The starting design was a nanobody modelled against a diacylglycerol/lipid kinase family protein from Weissella confusa.

Target sequence: MAKKMHYTFFVNPAARSGKSMVVWGEVEQFLKSTGVAFDSRLSTAPGELRKWAYQYAKYEDSADRQLVVVGGDGSLNEVINGLLLIQKEVSHWLIFQRDQETILHVLTVSQGRL

Starting nanobody: QVKLQESGGGLVQPGGSLRLSCASSVPFFGILLNGWYRQAPGKQRELVAGIYPSGRTDYADSVKGRFTISRDDAKNTVFLQMNSLTTEDTAVYYCNAAVLEPGGLGQYWGQGTQVTVSS

Structure prediction before any mutation:
């Protein structure tokens, strides 16, 4: 009966002086242990997160998917900006708001009213 | 629906200790992260301590060495031992959990417990 969620992680490994990769390592290890469906992409250059977010909003998003950003505020802003190009509604909440260093952002992306 | 209940707050003198507890109303296979946050009057809510499924812990610099987070997975309870308290630790302390649920990642907060450090 339960809906099976697929999680997509956009990870900026350089964010917060590499702390983003530490957080991602803990999350990935846990996800593998639970067997939930997920995929991940690790950025290597500025602007990739925005491009991926646009492509996600246009081609990949569905009621059975959830987008998670691992990175700081700049990474979140890139992703939000990419999603907004497709007029997606975005709400988000923070899993890890560490003291000035690493923020893990969980996004709820939904279809805007058409 | 996950519900979190904090306990253990109160009034304590500087240098004293308190132990906070946070009990979850249900077990979940997917508790991704437990944490304690605090909010002092006029300030933003800040992370105090967190514990990962692996047992790895993280602390705010302001509490490192004085506070210890721990978790009893069998009882779905997370604890915060607070030692060497100062007036700067006065705040409402909130328990937080990030949980994998069938409908997606959820985040849950307790209602908070007041900690007051005063001579």
């Amino acid at each position: 009966m339960a809906k099976k969620m697929h999680y997509t992680f956009f990870v900026n490994p350089a964010a917060r002086s590499g702390k983003s990769m530490v957080v991602w390592g803990e999350v990935e290890q846990f996800l593998k242990s639970t067997g939930v469906a997920f995929d991940s992409r690790l950025s290597t250059a500025p602007g990739e997160l925005r491009k991926w977010a646009y492509q996600y909003a246009k081609y990949e998003d569905s009621a059975d998917r959830q987008l998670v950003v691992v990175g700081g505020d700049g990474s979140l802003n890139e992703v939000i900006n990419g999603l907004l190009l497709i007029q997606k509604e975005v709400s988000h909440w923070l899993i890890f708001q560490r003291d000035q260093e690493t923020i893990l952002h969980v996004l709820t992306v939904s279809q805007g009213r058409l | 629906q996950v519900k979190l209940q904090e306990s253990g707050g109160g009034l304590v003198q500087p240098g004293g200790s308190l132990r906070l507890s946070c009990a979850s109303s249900v077990p979940f296979f997917g508790i991704l992260l437990n944490g304690w946050y605090r909010q002092a009057p006029g300030k933003q809510r800040e992370l105090v301590a967190g514990i990962y499924p692996s047992g790895r812990t993280d602390y705010a610099d302001s509490v490192k060495g004085r506070f210890t987070i721990s978790r009893d997975d069998a009882k779905n309870t997370v604890f915060l031992q607070m030692n060497s308290l100062t007036t700067e630790d006065t705040a409402v302390y909130y328990c937080n959990a990030a949980v994998l649920e069938p409908g997606g990642l959820g985040q849950y907060w307790g209602q908070g417990t007041q900690v007051t450090v005063s001579s």

Numbering runs sequentially along each chain and follows no antibody scheme. All structures and outcomes here were computed, so they are predictions of binding, not measurements.

The nanobody's CDR1 and CDR2 lay along a target helix, with binder L32 and P53 against target F30, and binder Y52, S54 and R56 around target E26. In CDR3, L100 met target Y7, F30 and L31, while L105 lay on the target's strands. Binder D58 formed a salt bridge with target R98. This design was the first baseline, the best so far, on which replacements were made and judged.

The first trial, Y52S/Q107W, underperformed severely in silico. Binder Y52 had rested against target E26, and Q107 against target W93. One replacement removed a ring and the other added a bulky one, but the variant could not be placed reliably, leaving the cause unknown.

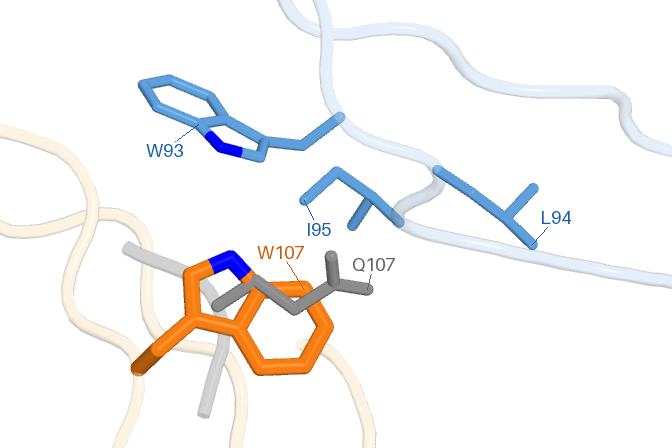
Q107W near target W93, L94 and I95, with the old side chain gray, the new one orange and target residues blue. In every panel, a dashed line is a polar contact in that particular model; some don't hold up in repeat predictions, and the text doesn't count them.

L33M/G104I was predicted to be neutral, and the baseline stood. Methionine kept the leucine's contact with target F96 but lost I95, while the new isoleucine found no lasting partner. Binder L105 also lost its backbone hydrogen bond to target Q66, at no evident net cost.

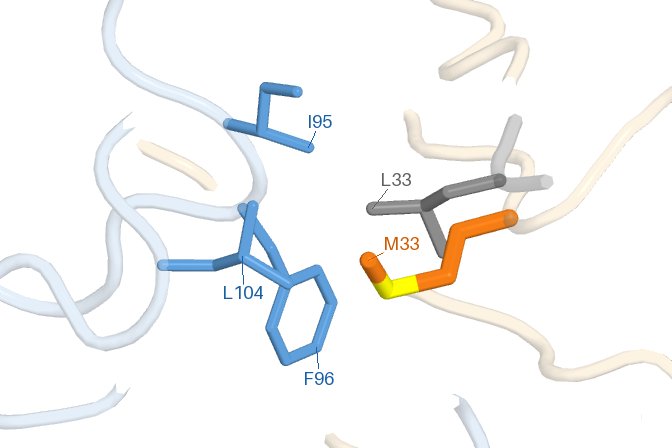
L33M beside target I95, F96 and L104.

With L32F/L100F, the modelled interface improved, and the variant became the baseline. Binder F32 added target E26 to the leucine's contacts with V27 and F30, and binder F100 added target F9 to Y7, F30 and L31. The broader rings probably covered this largely hydrophobic patch between helix and strand more fully, although their separate shares are unknown.

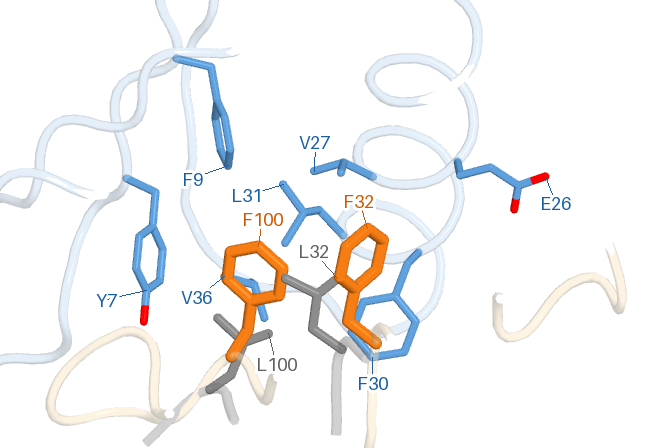
L100F and L32F among target Y7, F9, E26, V27, F30 and L31.

I31W/F100Y/G104F/Q107F ranked far lower. The pose shifted: binder Y100 lost target Y7, F9 and L31, lying against F30 and T34 instead, and binder R56 no longer rested on the helix. The added hydroxyl may have suited the hydrophobic patch poorly, though the other large rings could also have moved the nanobody. New contacts from binder F104 to target M5, and from binder F107 to target I95 and V106, did not compensate.

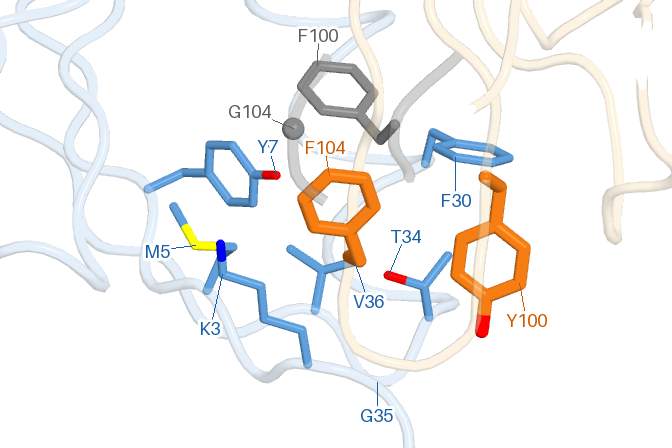
F100Y and G104F with target M5, Y7, F30 and T34.

L105W/G106F was computed to be unfavorable. Tryptophan retained the backbone hydrogen bonds to target Y7 and Q66 and added contact with I95, while the phenylalanine, like the glycine before it, had no steady partner. These contacts do not explain the decline.

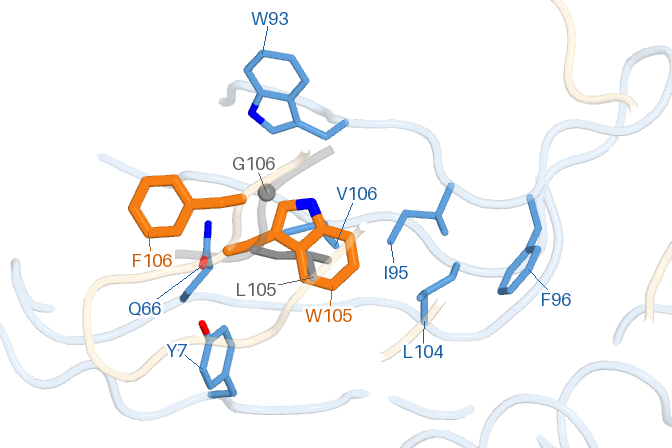
L105W and G106F near target Y7, Q66, I95 and V106.

G30K/P102A also underperformed in silico. Binder position 30 still only grazed target F30, and alanine kept the proline's backbone hydrogen bond with target M5. With contacts unchanged, one possibility is that proline's rigidity had helped hold CDR3 in shape.

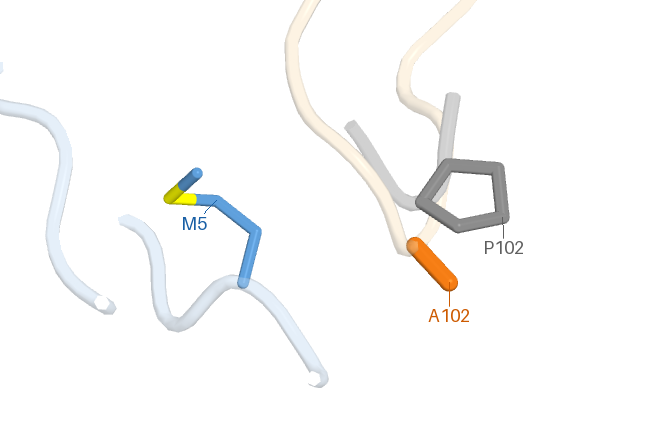
P102A beside target M5.

Under I31M/P53V, the modelled interface deteriorated. Methionine remained at the fringe of target F30, valine lay against that ring as proline had, and binder L47 gained a backbone hydrogen bond with target Q97. Nothing in these contacts accounts for the setback.

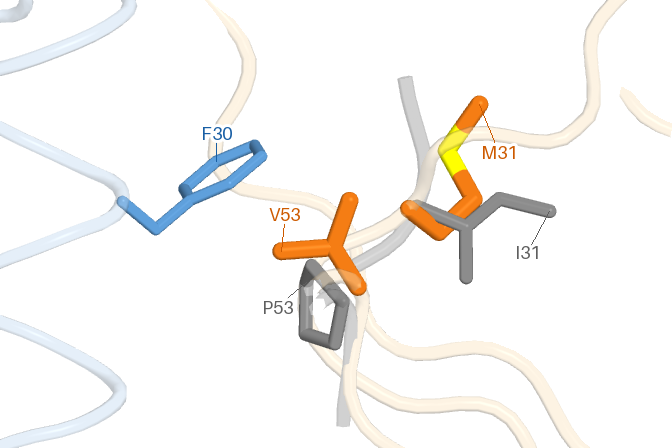
P53V and I31M beside target F30.

F29Y/E101F was predicted to be deleterious. The tyrosine merely brushed target F30, and binder position 101 still bonded to target Y7 through its backbone. Neither new side chain found a substantial partner, so exchanging a charge for an apparently unused hydrophobic ring may have been costly.

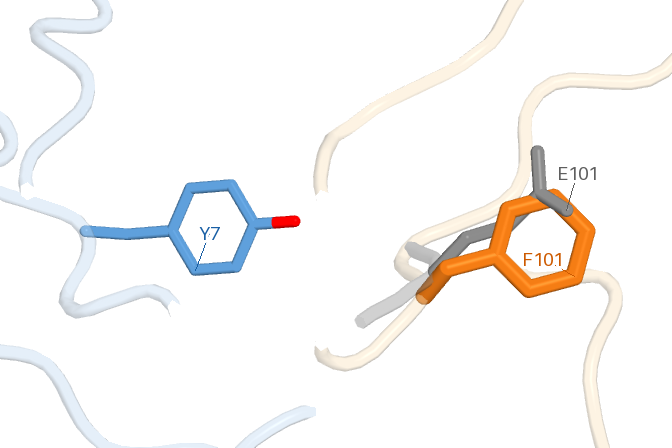
E101F beside target Y7.

I31V/Y52F/Y59L/G104S ranked level with the baseline and was not kept. Binder F52 rested on target E26 as tyrosine had, suggesting that the hydroxyl was dispensable. Binder L59 and S104 gained backbone hydrogen bonds to target R98 and Y7, respectively, while binder P102 lost its bond with target M5.

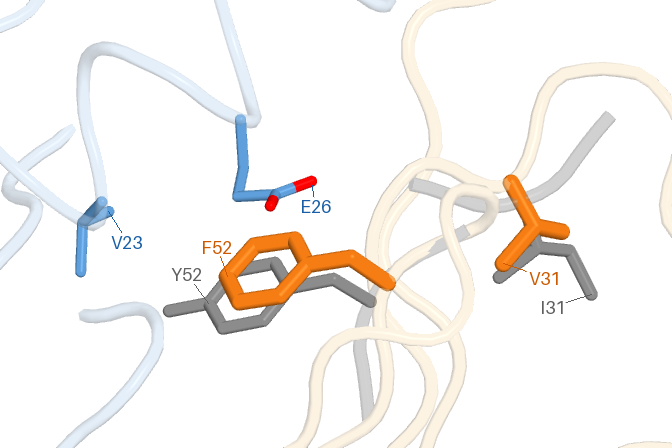
Y52F and I31V with target V23 and E26.

F32W/F100W ranked lower. Binder W32 gave up target E26 for F96, W100 reached the same residues as phenylalanine, and binder E101 lost its backbone hydrogen bond to target Y7. The larger rings may have crowded the patch and disturbed the neighboring backbone.

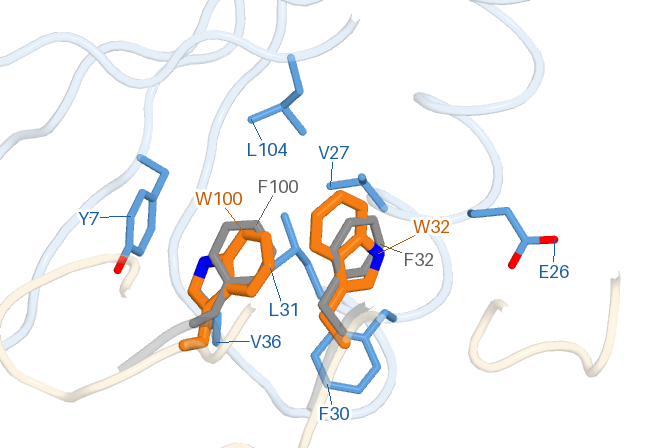
F100W and F32W among target Y7, E26, V27, F30 and L31.

G30K/P53F/A98L/G103S outperformed the baseline in silico and replaced it. Binder F53 extended along the helix to target Q29 while keeping F30, and binder L98 reached target I95, which alanine had not steadily touched. Binder K30 and S103 stayed peripheral. The added hydrophobic coverage is a plausible explanation, but no replacement was tested alone.

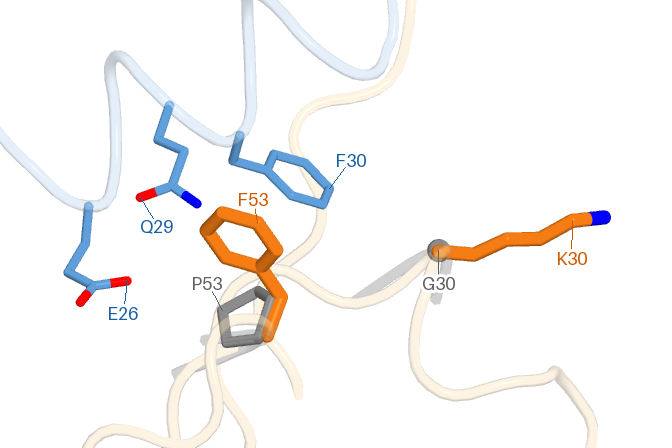
P53F and G30K near target E26, Q29 and F30.

E101S/Q107V left the modelled interface about as good as before and was set aside. Serine preserved the hydrogen bond to target Y7, as expected for a bond made by the backbone. Valine settled against target I95, which glutamine had only skimmed, while binder L105 lost its packing with target Y7.

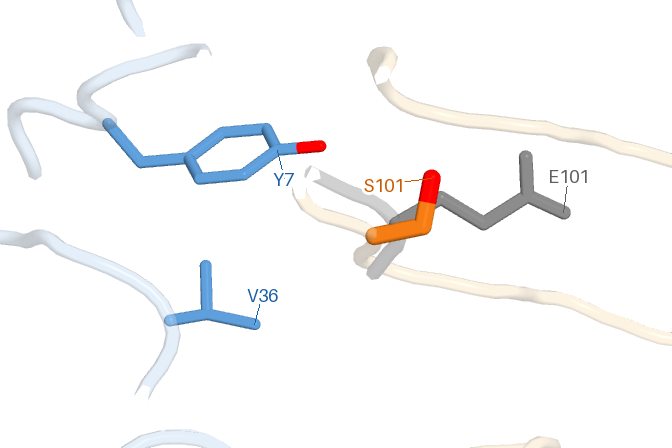
E101S with target Y7 and V36.

F32Y/D58Y/P102Q/G104S was computed to be strongly unfavorable. No dependable pose emerged, so the new contacts are unknown. The replacements added a hydroxyl to a ring that had faced target V27 and F30, removed the aspartate paired with target R98, and took a proline from CDR3. Any of these could have contributed.

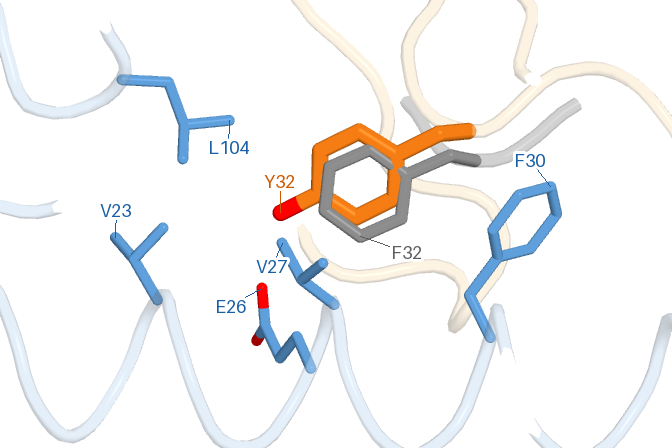
F32Y with target E26, V27 and F30.

F28L/F29S was predicted to be beneficial and was carried forward as the baseline. Before and after, binder position 28 had no steady partner and position 29 only grazed target F30. The contacts do not explain the gain, though shedding unengaged rings may have helped CDR1 settle.

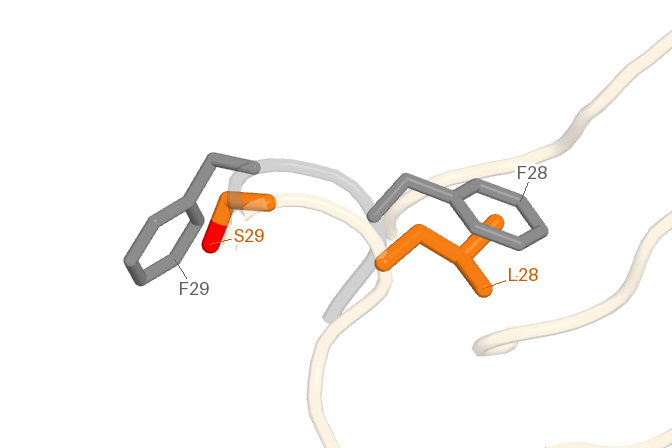
F29S and F28L, with no target residue close enough to be drawn.

L98V/F100I/G104Y/L105M ranked about the same, leaving the baseline in place. Isoleucine kept target F30 and L31 but lost the ring's contacts with Y7, F9 and V27. Binder V98 still touched target I95, and binder M105 lay against target Y7, V68 and V106, giving up I95 and the bond to Q66. Its new contacts, with new hydrogen bonds from binder Y37 and Q107 to the target backbone, may have offset the losses.

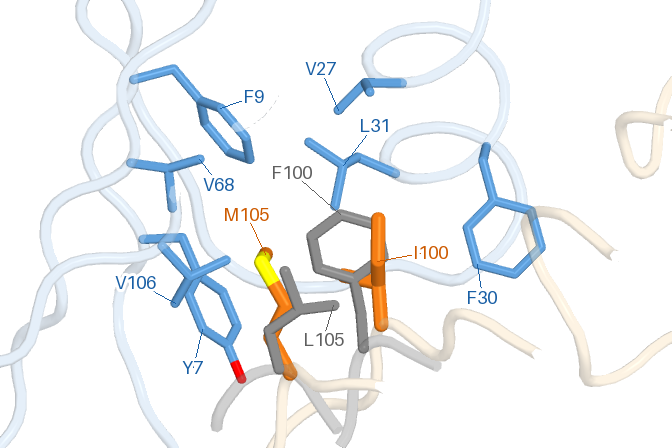
L105M and F100I among target Y7, F9, F30, L31, V68 and V106.

F32L/F100L, which restored the original leucines, underperformed in silico. Binder position 32 lost target E26, and position 100 lost target F9, V27 and L31. This reversal supported the inference that the phenylalanine pair filled the patch better.

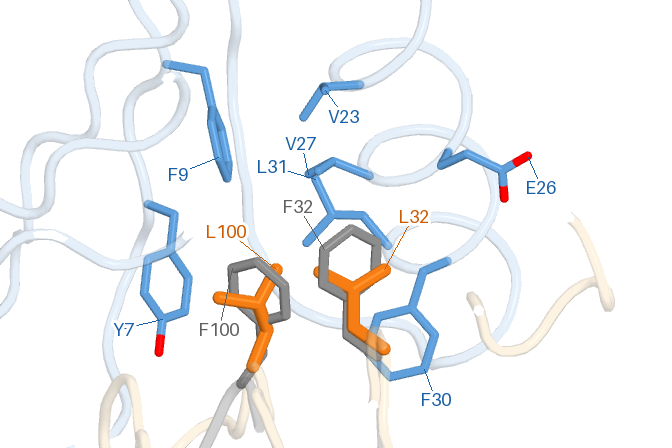
F100L and F32L among target Y7, F9, E26, V27, F30 and L31.

The best design overall therefore carried F28L/F29S/G30K/L32F/P53F/A98L/L100F/G103S. It ranked far higher than the start, with moderate confidence in its predicted interface.

Final nanobody: QVKLQESGGGLVQPGGSLRLSCASSVPLSKIFLNGWYRQAPGKQRELVAGIYFSGRTDYADSVKGRFTISRDDAKNTVFLQMNSLTTEDTAVYYCNALVFEPSGLGQYWGQGTQVTVSS

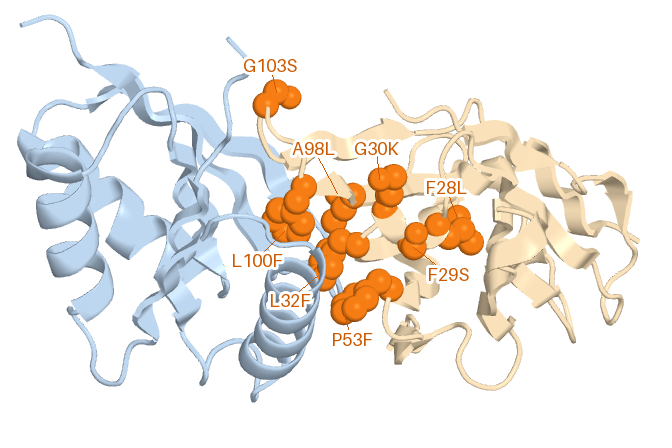
The whole final complex, with the target pale blue, the binder pale orange and side chains that differ from the start as orange spheres.

The predictions favored hydrophobic coverage of the target patch formed by Y7, F9, V27, F30 and L31. Paired phenylalanines at binder positions 32 and 100 outranked paired leucines or tryptophans, although isoleucine at 100 was tolerated alongside other replacements. The best design also placed a ring at binder 53 against the helix and a leucine at binder 98 against target I95.

Around that core, the favored designs met target E26 with a ring at binder 52, a hydrogen bond from S54 and a salt bridge from R56, and paired binder D58 with target R98. CDR3 bonded to target M5, Y7 and Q66 through its backbone, with proline retained at 102 and an aliphatic side chain at 105 against target V106. The predictions argued for caution with tyrosine at binder 32 or 100, with removing the ring at 52, the acid at 58 or the proline at 102, and with adding bulky rings at 101 or 105 to 107, though each was tested only in combination.